The starting design was a nanobody modelled against a GIY-YIG domain-containing protein from Cafeteria roenbergensis virus. All structures and binding effects described here were computed, and none was measured.

Target: MNNYNLYLLTHTIHNRTYLGITNNLQRRIRQHNCEIKGGARYTSSFLLGGNWEYHFIKGKLTKSQALSYERTIKNMRRKGKGKTPVERRMYLIYKVCINLND

Starting nanobody: QVQLQESGGGLVQAGGSLRLSCAASGTISRFYYMGWYRQAPGKQREWVAGILSGGTTIYADFVKGRFTISRDNAKNTVFLQMNSLKPEDTAVYYCNRDDYGVNFGASPWGKGTQVTVSS

Backbone model:
Amino acid sequence: MNNYNLYLLTHTIHNRTYLGITNNLQRRIRQHNCEIKGGARYTSSFLLGGNWEYHFIKGKLTKSQALSYERTIKNMRRKGKGKTPVERRMYLIYKVCINLND
Amino acid sequence: QVQLQESGGGLVQAGGSLRLSCAASGTISRFYYMGWYRQAPGKQREWVAGILSGGTTIYADFVKGRFTISRDNAKNTVFLQMNSLKPEDTAVYYCNRDDYGVNFGASPWGKGTQVTVSS
Repeated sequence: MNNYNLYLLTHTIHNRTYLGITNNLQRRIRQHNCEIKGGARYTSSFLLGGNWEYHFIKGKLTKSQALSYERTIKNMRRKGKGKTPVERRMYLIYKVCINLND
Repeated sequence: QVQLQESGGGLVQAGGSLRLSCAASGTISRFYYMGWYRQAPGKQREWVAGILSGGTTIYADFVKGRFTISRDNAKNTVFLQMNSLKPEDTAVYYCNRDDYGVNFGASPWGKGTQVTVSS
């Protein structure tokens, strides 16, 4: 079943990113922004104004593919290139998982 | 919808150089990412290089320093400078883009530009 997404969040105020997966993008962003239960510990710790927004989404993944991409990118975090946390994470995303017409 | 048009391909001898252009029908400063891809006969399309809105460049491992991606926001154009070309670089080259937000990666492909490297 190809209903999973790999996603990157950026915060509107803080210079922070979060990489994750979900099969429900609308619910997941509400969880991260503490509008409903189930957010991640990291994203919930930034409750001082602003919010999290989707910066990147790669959809149509199986759960296994999404988990594999997430794990690989997180394990390579020291190999990112760029001036900002967002740029460094996007560098890794494109190196690892951007494929044509998947 | 912004249209992308590839140009600059041609026939070149091994060791030679080509500069590909990707012209946009709209403002490319809105694109977070622009990339070059290629497809040889009988093979799947593969990623070659990308450039982020902040200027960071990213290359596939097989490039090994031979290609350079760049962008000119005033001209709404992305370039791929290809040096030290090899016969295995023979392919149709395409550019594509990704915007911020939820529909990342959904942009249609253009006709591409043929690069042929003779031995």

Numbering runs sequentially along each chain, without an antibody scheme. The nanobody's CDR2 lay against a target helix, at E87, Y91, Y94 and K95, while CDR3 reached a strand, at H55 to I57. CDR1 touched both, and framework residues Y37, R45 and W109 gathered around target L100. This design was the first template, the running best against which a mutant was judged.

## Mutant 1

G54F enlarged a CDR2 glycine that grazed target E87, and Y100W replaced a CDR3 tyrosine resting on target H55. Predicted affinity was essentially unchanged, and the template stayed. In a shifted pose, F54 leaned on E87, but W100 found no stable partner and binder T56 lost its hydrogen bonds to E87. Gains and losses may have cancelled.

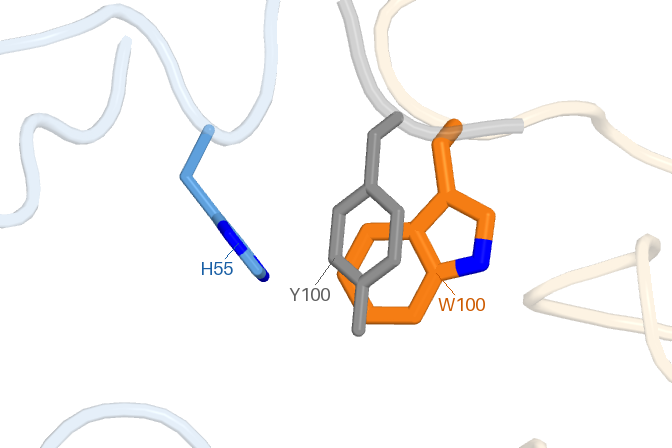
Y100W beside target H55, with the old side chain gray, the new one orange and target residues blue. These views use one predicted model apiece and draw its polar contacts as dashes; the description keeps to bonds found in a majority of the models.

## Mutant 2

Y33P, D98R and V102I came together. Y33 had rested on target Y94, D98 had brushed it, and V102 had met target I57. Predicted affinity decreased, and no reliable pose emerged. Proline may have distorted CDR1, or the charge reversal may have been unwelcome.

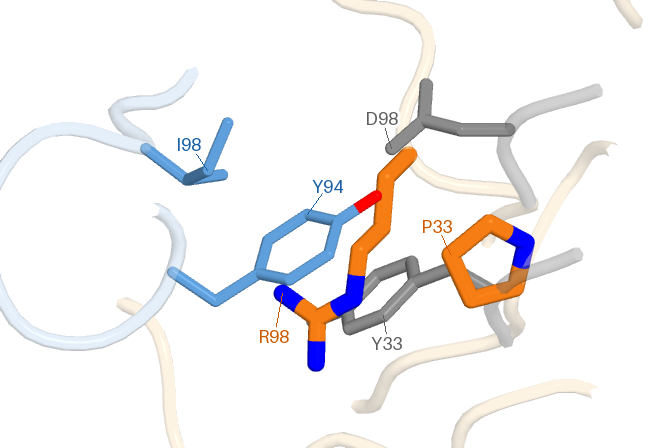
D98R and Y33P overlaid on the template's pose, with target Y94 and I98.

## Mutant 3

G54A, I58T and Y59F all lay in CDR2. G54 had grazed target E87, I58 had covered target Y91, Y94 and K95, and Y59's backbone had hydrogen-bonded to K95. The result was a decrease in predicted affinity, with the docking uncertain. Threonine offers less nonpolar surface than isoleucine, one possible cause.

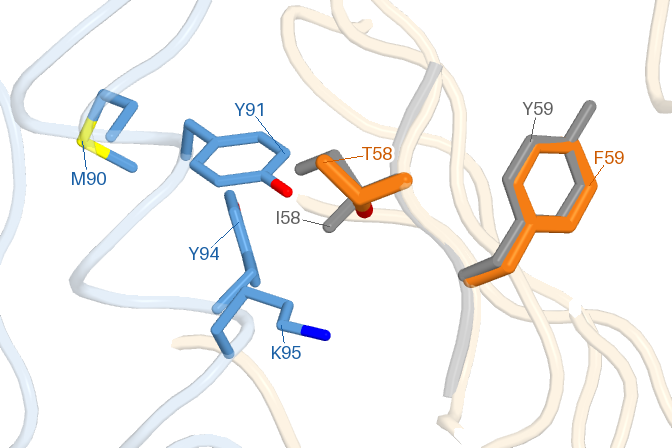
I58T and Y59F superimposed on the template's pose, with target M90, Y91, Y94 and K95.

## Mutant 4

L52R put a charge where leucine had lain against target E87 and Y94, and G55Y added a ring where glycine had skimmed E87. Predicted affinity decreased. The mutant could not be placed reliably, perhaps because two large side chains crowded the helix.

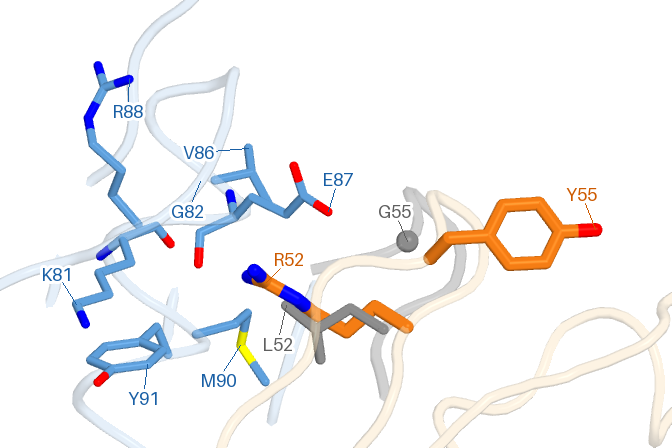
L52R and G55Y laid onto the template's pose, near target E87, M90 and Y91.

## Mutant 5

Y32G removed a CDR1 ring that sat against target H55 and M90. Predicted affinity increased, and this mutant became the template. Glycine made no lasting contact, but the pose shifted: binder Y100 reached target M90 and Y94 and formed a backbone hydrogen bond with target I57, while binder F104 left F56 and Y94. The tyrosine had probably kept CDR3 from settling against the strand.

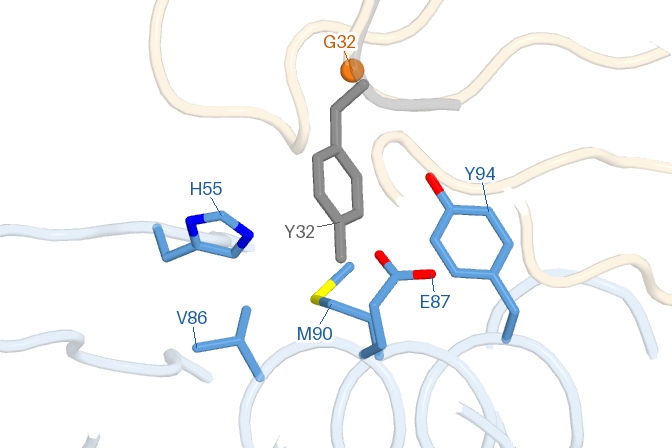
Y32G with target H55, V86, E87, M90 and Y94.

## Mutant 6

G54H replaced a glycine whose backbone now hydrogen-bonded to target E87. This decreased predicted affinity. Histidine rested against E87, but both that bond and the one from binder T56 disappeared, apparently a poor exchange in this setting.

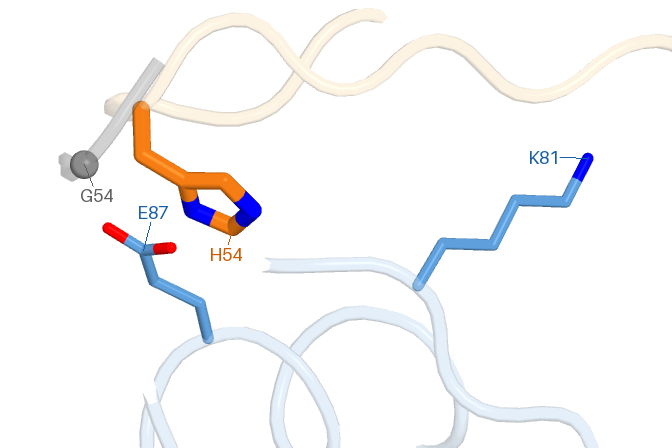
G54H near target K81 and E87.

## Mutant 7

Y33E, G54N and I58L altered the ring on target Y94, the glycine bonded to target E87, and the isoleucine across target Y91, Y94 and K95. Predicted affinity decreased sharply, leaving no trustworthy pose. A carboxylate in place of aromatic packing is a plausible culprit, though it was not tested alone.

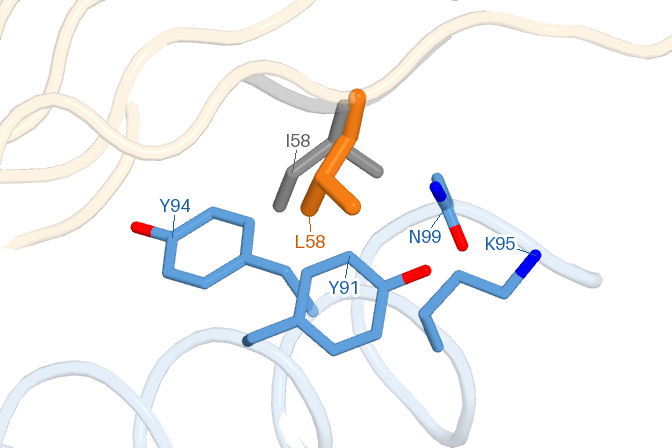
I58L overlaid on the template's pose, with target Y91, Y94, K95 and N99.

## Mutant 8

G54H returned, with D98N and N103D in CDR3. G54 and D98 had hydrogen-bonded to target E87 and Y94 respectively, while N103 had no regular partner. Together they increased predicted affinity, and all three were carried forward.

The pose moved, with H54 bonding to the backbone of target K81. N98 kept the Y94 bond and added packing, and D103 met target I57 and bonded to the backbone of target G59. Binder G101 also paired backbones with target H55. Since G54H alone had cost predicted affinity, the gain probably depended on one or both CDR3 changes.

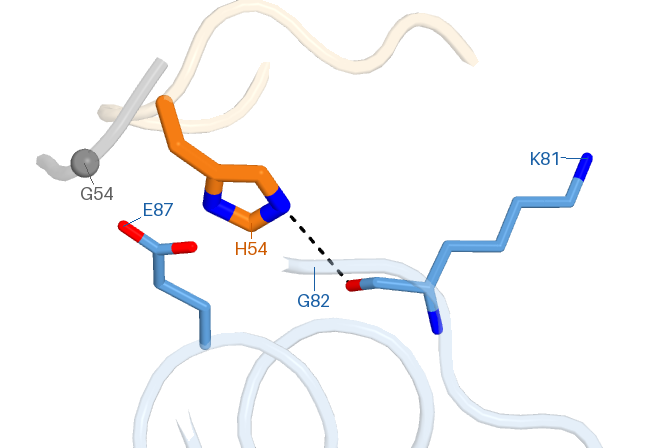
G54H with target K81, G82 and E87.

## Mutant 9

G32A added a methyl where glycine just reached target Y94, and Y100Q replaced the ring on target H55. A large decrease in predicted affinity followed. Q100 still touched H55, A32 had no consistent contact, and binder D103 left target I57. Either crowding at 32 or the missing ring could have been responsible.

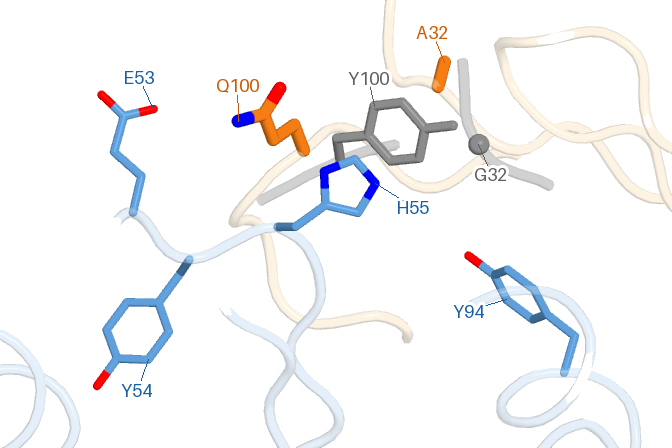
Y100Q and G32A with target E53, Y54, H55 and Y94.

## Mutant 10

N96F and A106S changed two CDR3 residues with no persistent target contact. Predicted affinity increased greatly, making this the template. Neither new residue engaged the target steadily either. Binder R45 regained target L100, while binder I58 and D103 lost packing on target K95 and I57. These contacts do not explain the gain; better support for the loop is one possibility.

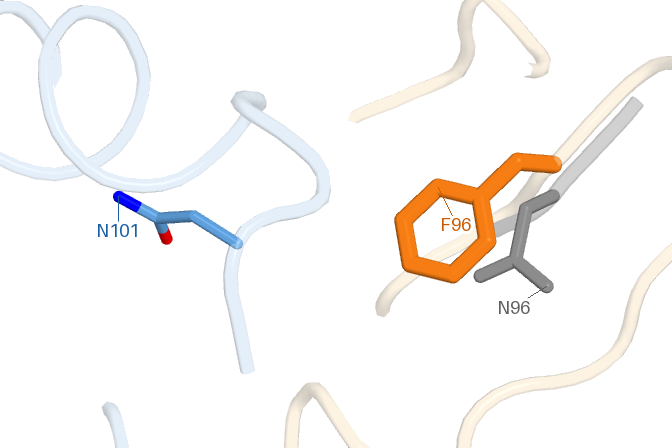
N96F with target N101.

## Mutant 11

T56A trimmed a CDR2 residue lying on target K81 and Y91, and N98D put a charge back on the residue that packed and hydrogen-bonded with target Y94. Predicted affinity decreased steeply, and the pose became unreliable. Aspartate had bonded to Y94 earlier, so lost packing at 56 may matter as much as the charge.

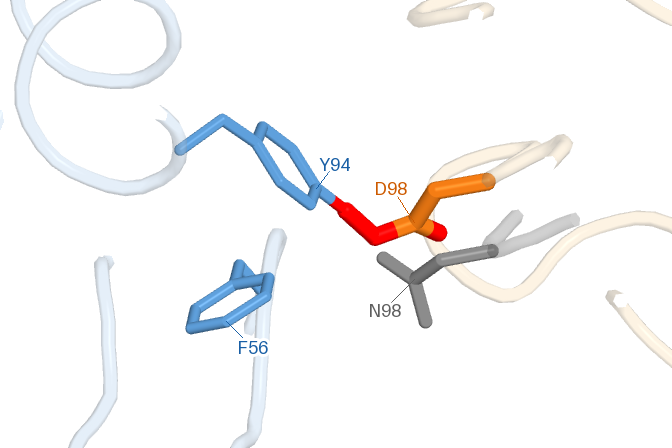
N98D superimposed on the template's pose, with target F56 and Y94.

## Mutant 12

D103S shortened the aspartate bonded to the backbone of target G59. This single change brought a large decrease in predicted affinity. Serine touched target I57 but lacked the G59 bond, and binder R45 left target L100. The carboxylate probably anchored this part of CDR3.

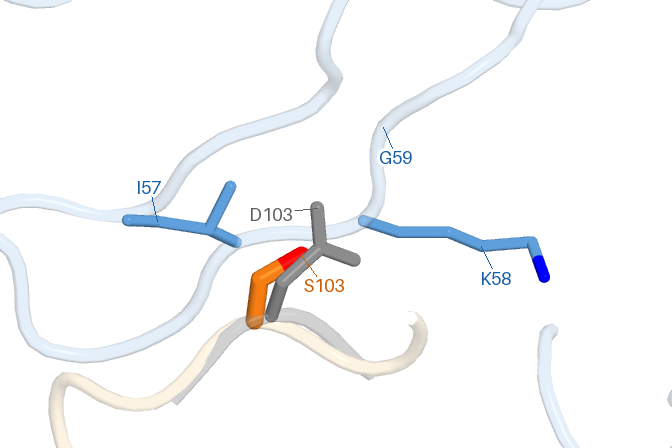
D103S with target I57, K58 and G59.

## Mutant 13

R30D, T56V and D103A changed a CDR1 arginine skimming target H55, the threonine on target K81 and Y91, and the aspartate bonded to target G59. Predicted affinity decreased. D30 had no stable contact, V56 kept both partners, and A103 only brushed target I57. The missing G59 bond again seems a likely cause, though the contacts do not explain why the loss was smaller than with serine.

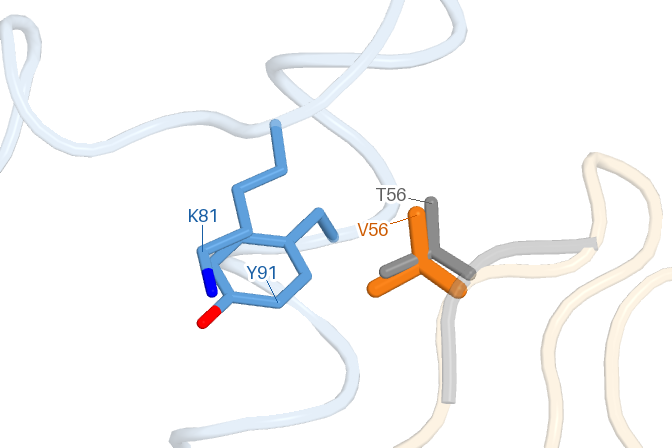
T56V against target K81 and Y91.

## Mutant 14

N98Q lengthened the amide on target Y94. F104Y added a hydroxyl to a ring nestled among target F56, K58, Y94 and C97. Predicted affinity decreased substantially. In a shifted pose, Q98 kept the Y94 bond and reached target F56 and I57. Y104 kept its backbone bond to I57 but exchanged F56, Y94 and C97 for target I98, which binder Y33, Y37 and W47 all lost. The site may have been too snug for one or both additions.

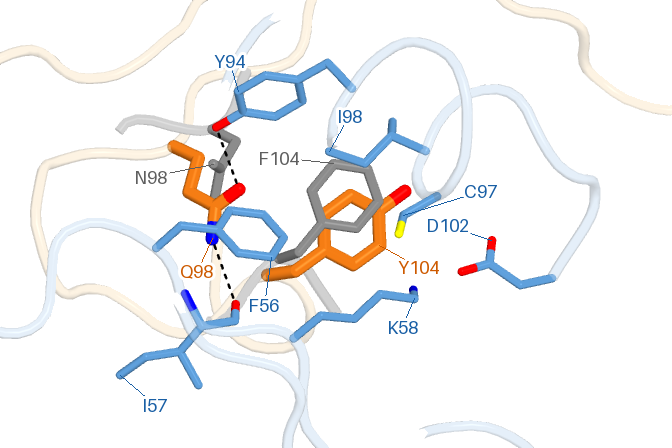
F104Y and N98Q among target F56, I57, K58, Y94, C97 and I98.

## Mutant 15

G32V placed a branched side chain where glycine made only glancing contact with target Y94. The decrease in predicted affinity was large. Valine touched target H55, M90 and Y94, yet binder F104 lost target C97. Like the original tyrosine, it seemed to take up room that CDR3 needed.

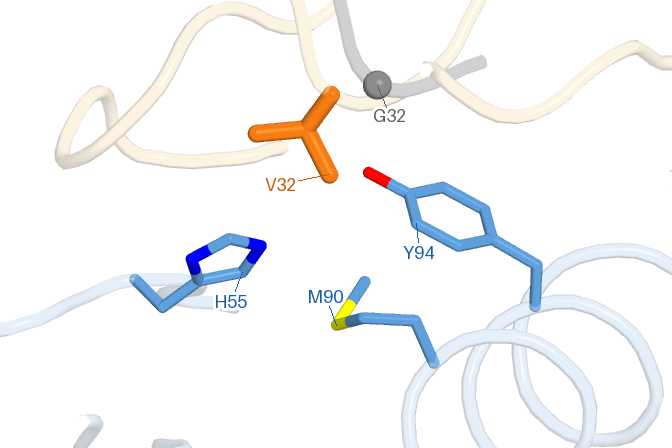
G32V with target H55, M90 and Y94.

## Mutant 16

Y33S and Y100G removed rings lying on target Y94 and I98 and on target H55, respectively, while D103Y replaced the partner of target G59. Predicted affinity decreased heavily, with no dependable pose. Three contact points were altered at once, so their shares cannot be separated.

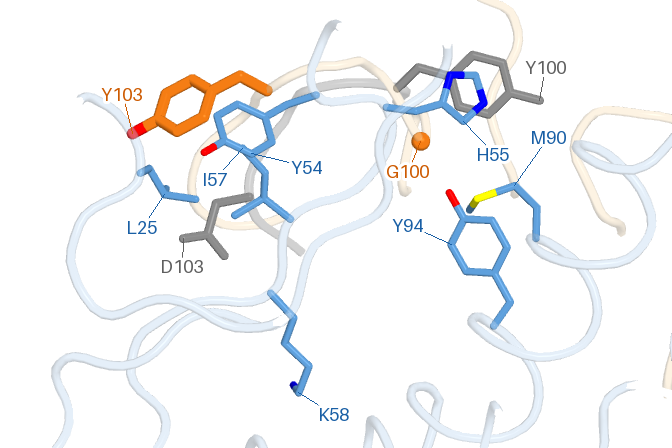
D103Y and Y100G laid onto the template's pose, near target H55, I57, K58, M90 and Y94.

Mutant 10 was the best overall, carrying Y32G, G54H, N96F, D98N, N103D and A106S. Its interface was confidently modelled, and its predicted affinity was far above the start's.

Final nanobody: QVQLQESGGGLVQAGGSLRLSCAASGTISRFGYMGWYRQAPGKQREWVAGILSHGTTIYADFVKGRFTISRDNAKNTVFLQMNSLKPEDTAVYYCFRNDYGVDFGSSPWGKGTQVTVSS

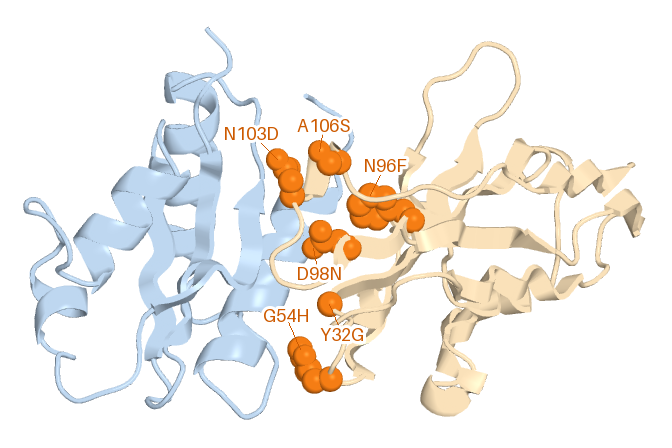
The final complex, with the target pale blue, the binder pale orange and side chains that differ from the start as orange spheres.

For this target, the predictions favor a binder that covers the helix and pairs with the neighbouring strand. Nonpolar side chains at binder Y33, L52 and I58 covered target Y91, Y94 and I98, with T56 and H54 reaching target K81 and the framework cradling L100. In CDR3, F104 sat between helix and strand, N98 bonded to Y94, Y100 rested on H55, and the backbones of G101 and F104 paired with target H55 and I57.

Single changes gave the clearest support, for glycine at binder 32 and aspartate at 103. F96 with S106 was favored only as a pair, and H54 only alongside N98 and D103. The predictions argue against bulk at 32 or losing the G59 bond and, less firmly because the changes came in groups, against removing the rings at 33 and 100, crowding 52 and 55, or enlarging 98 and 104.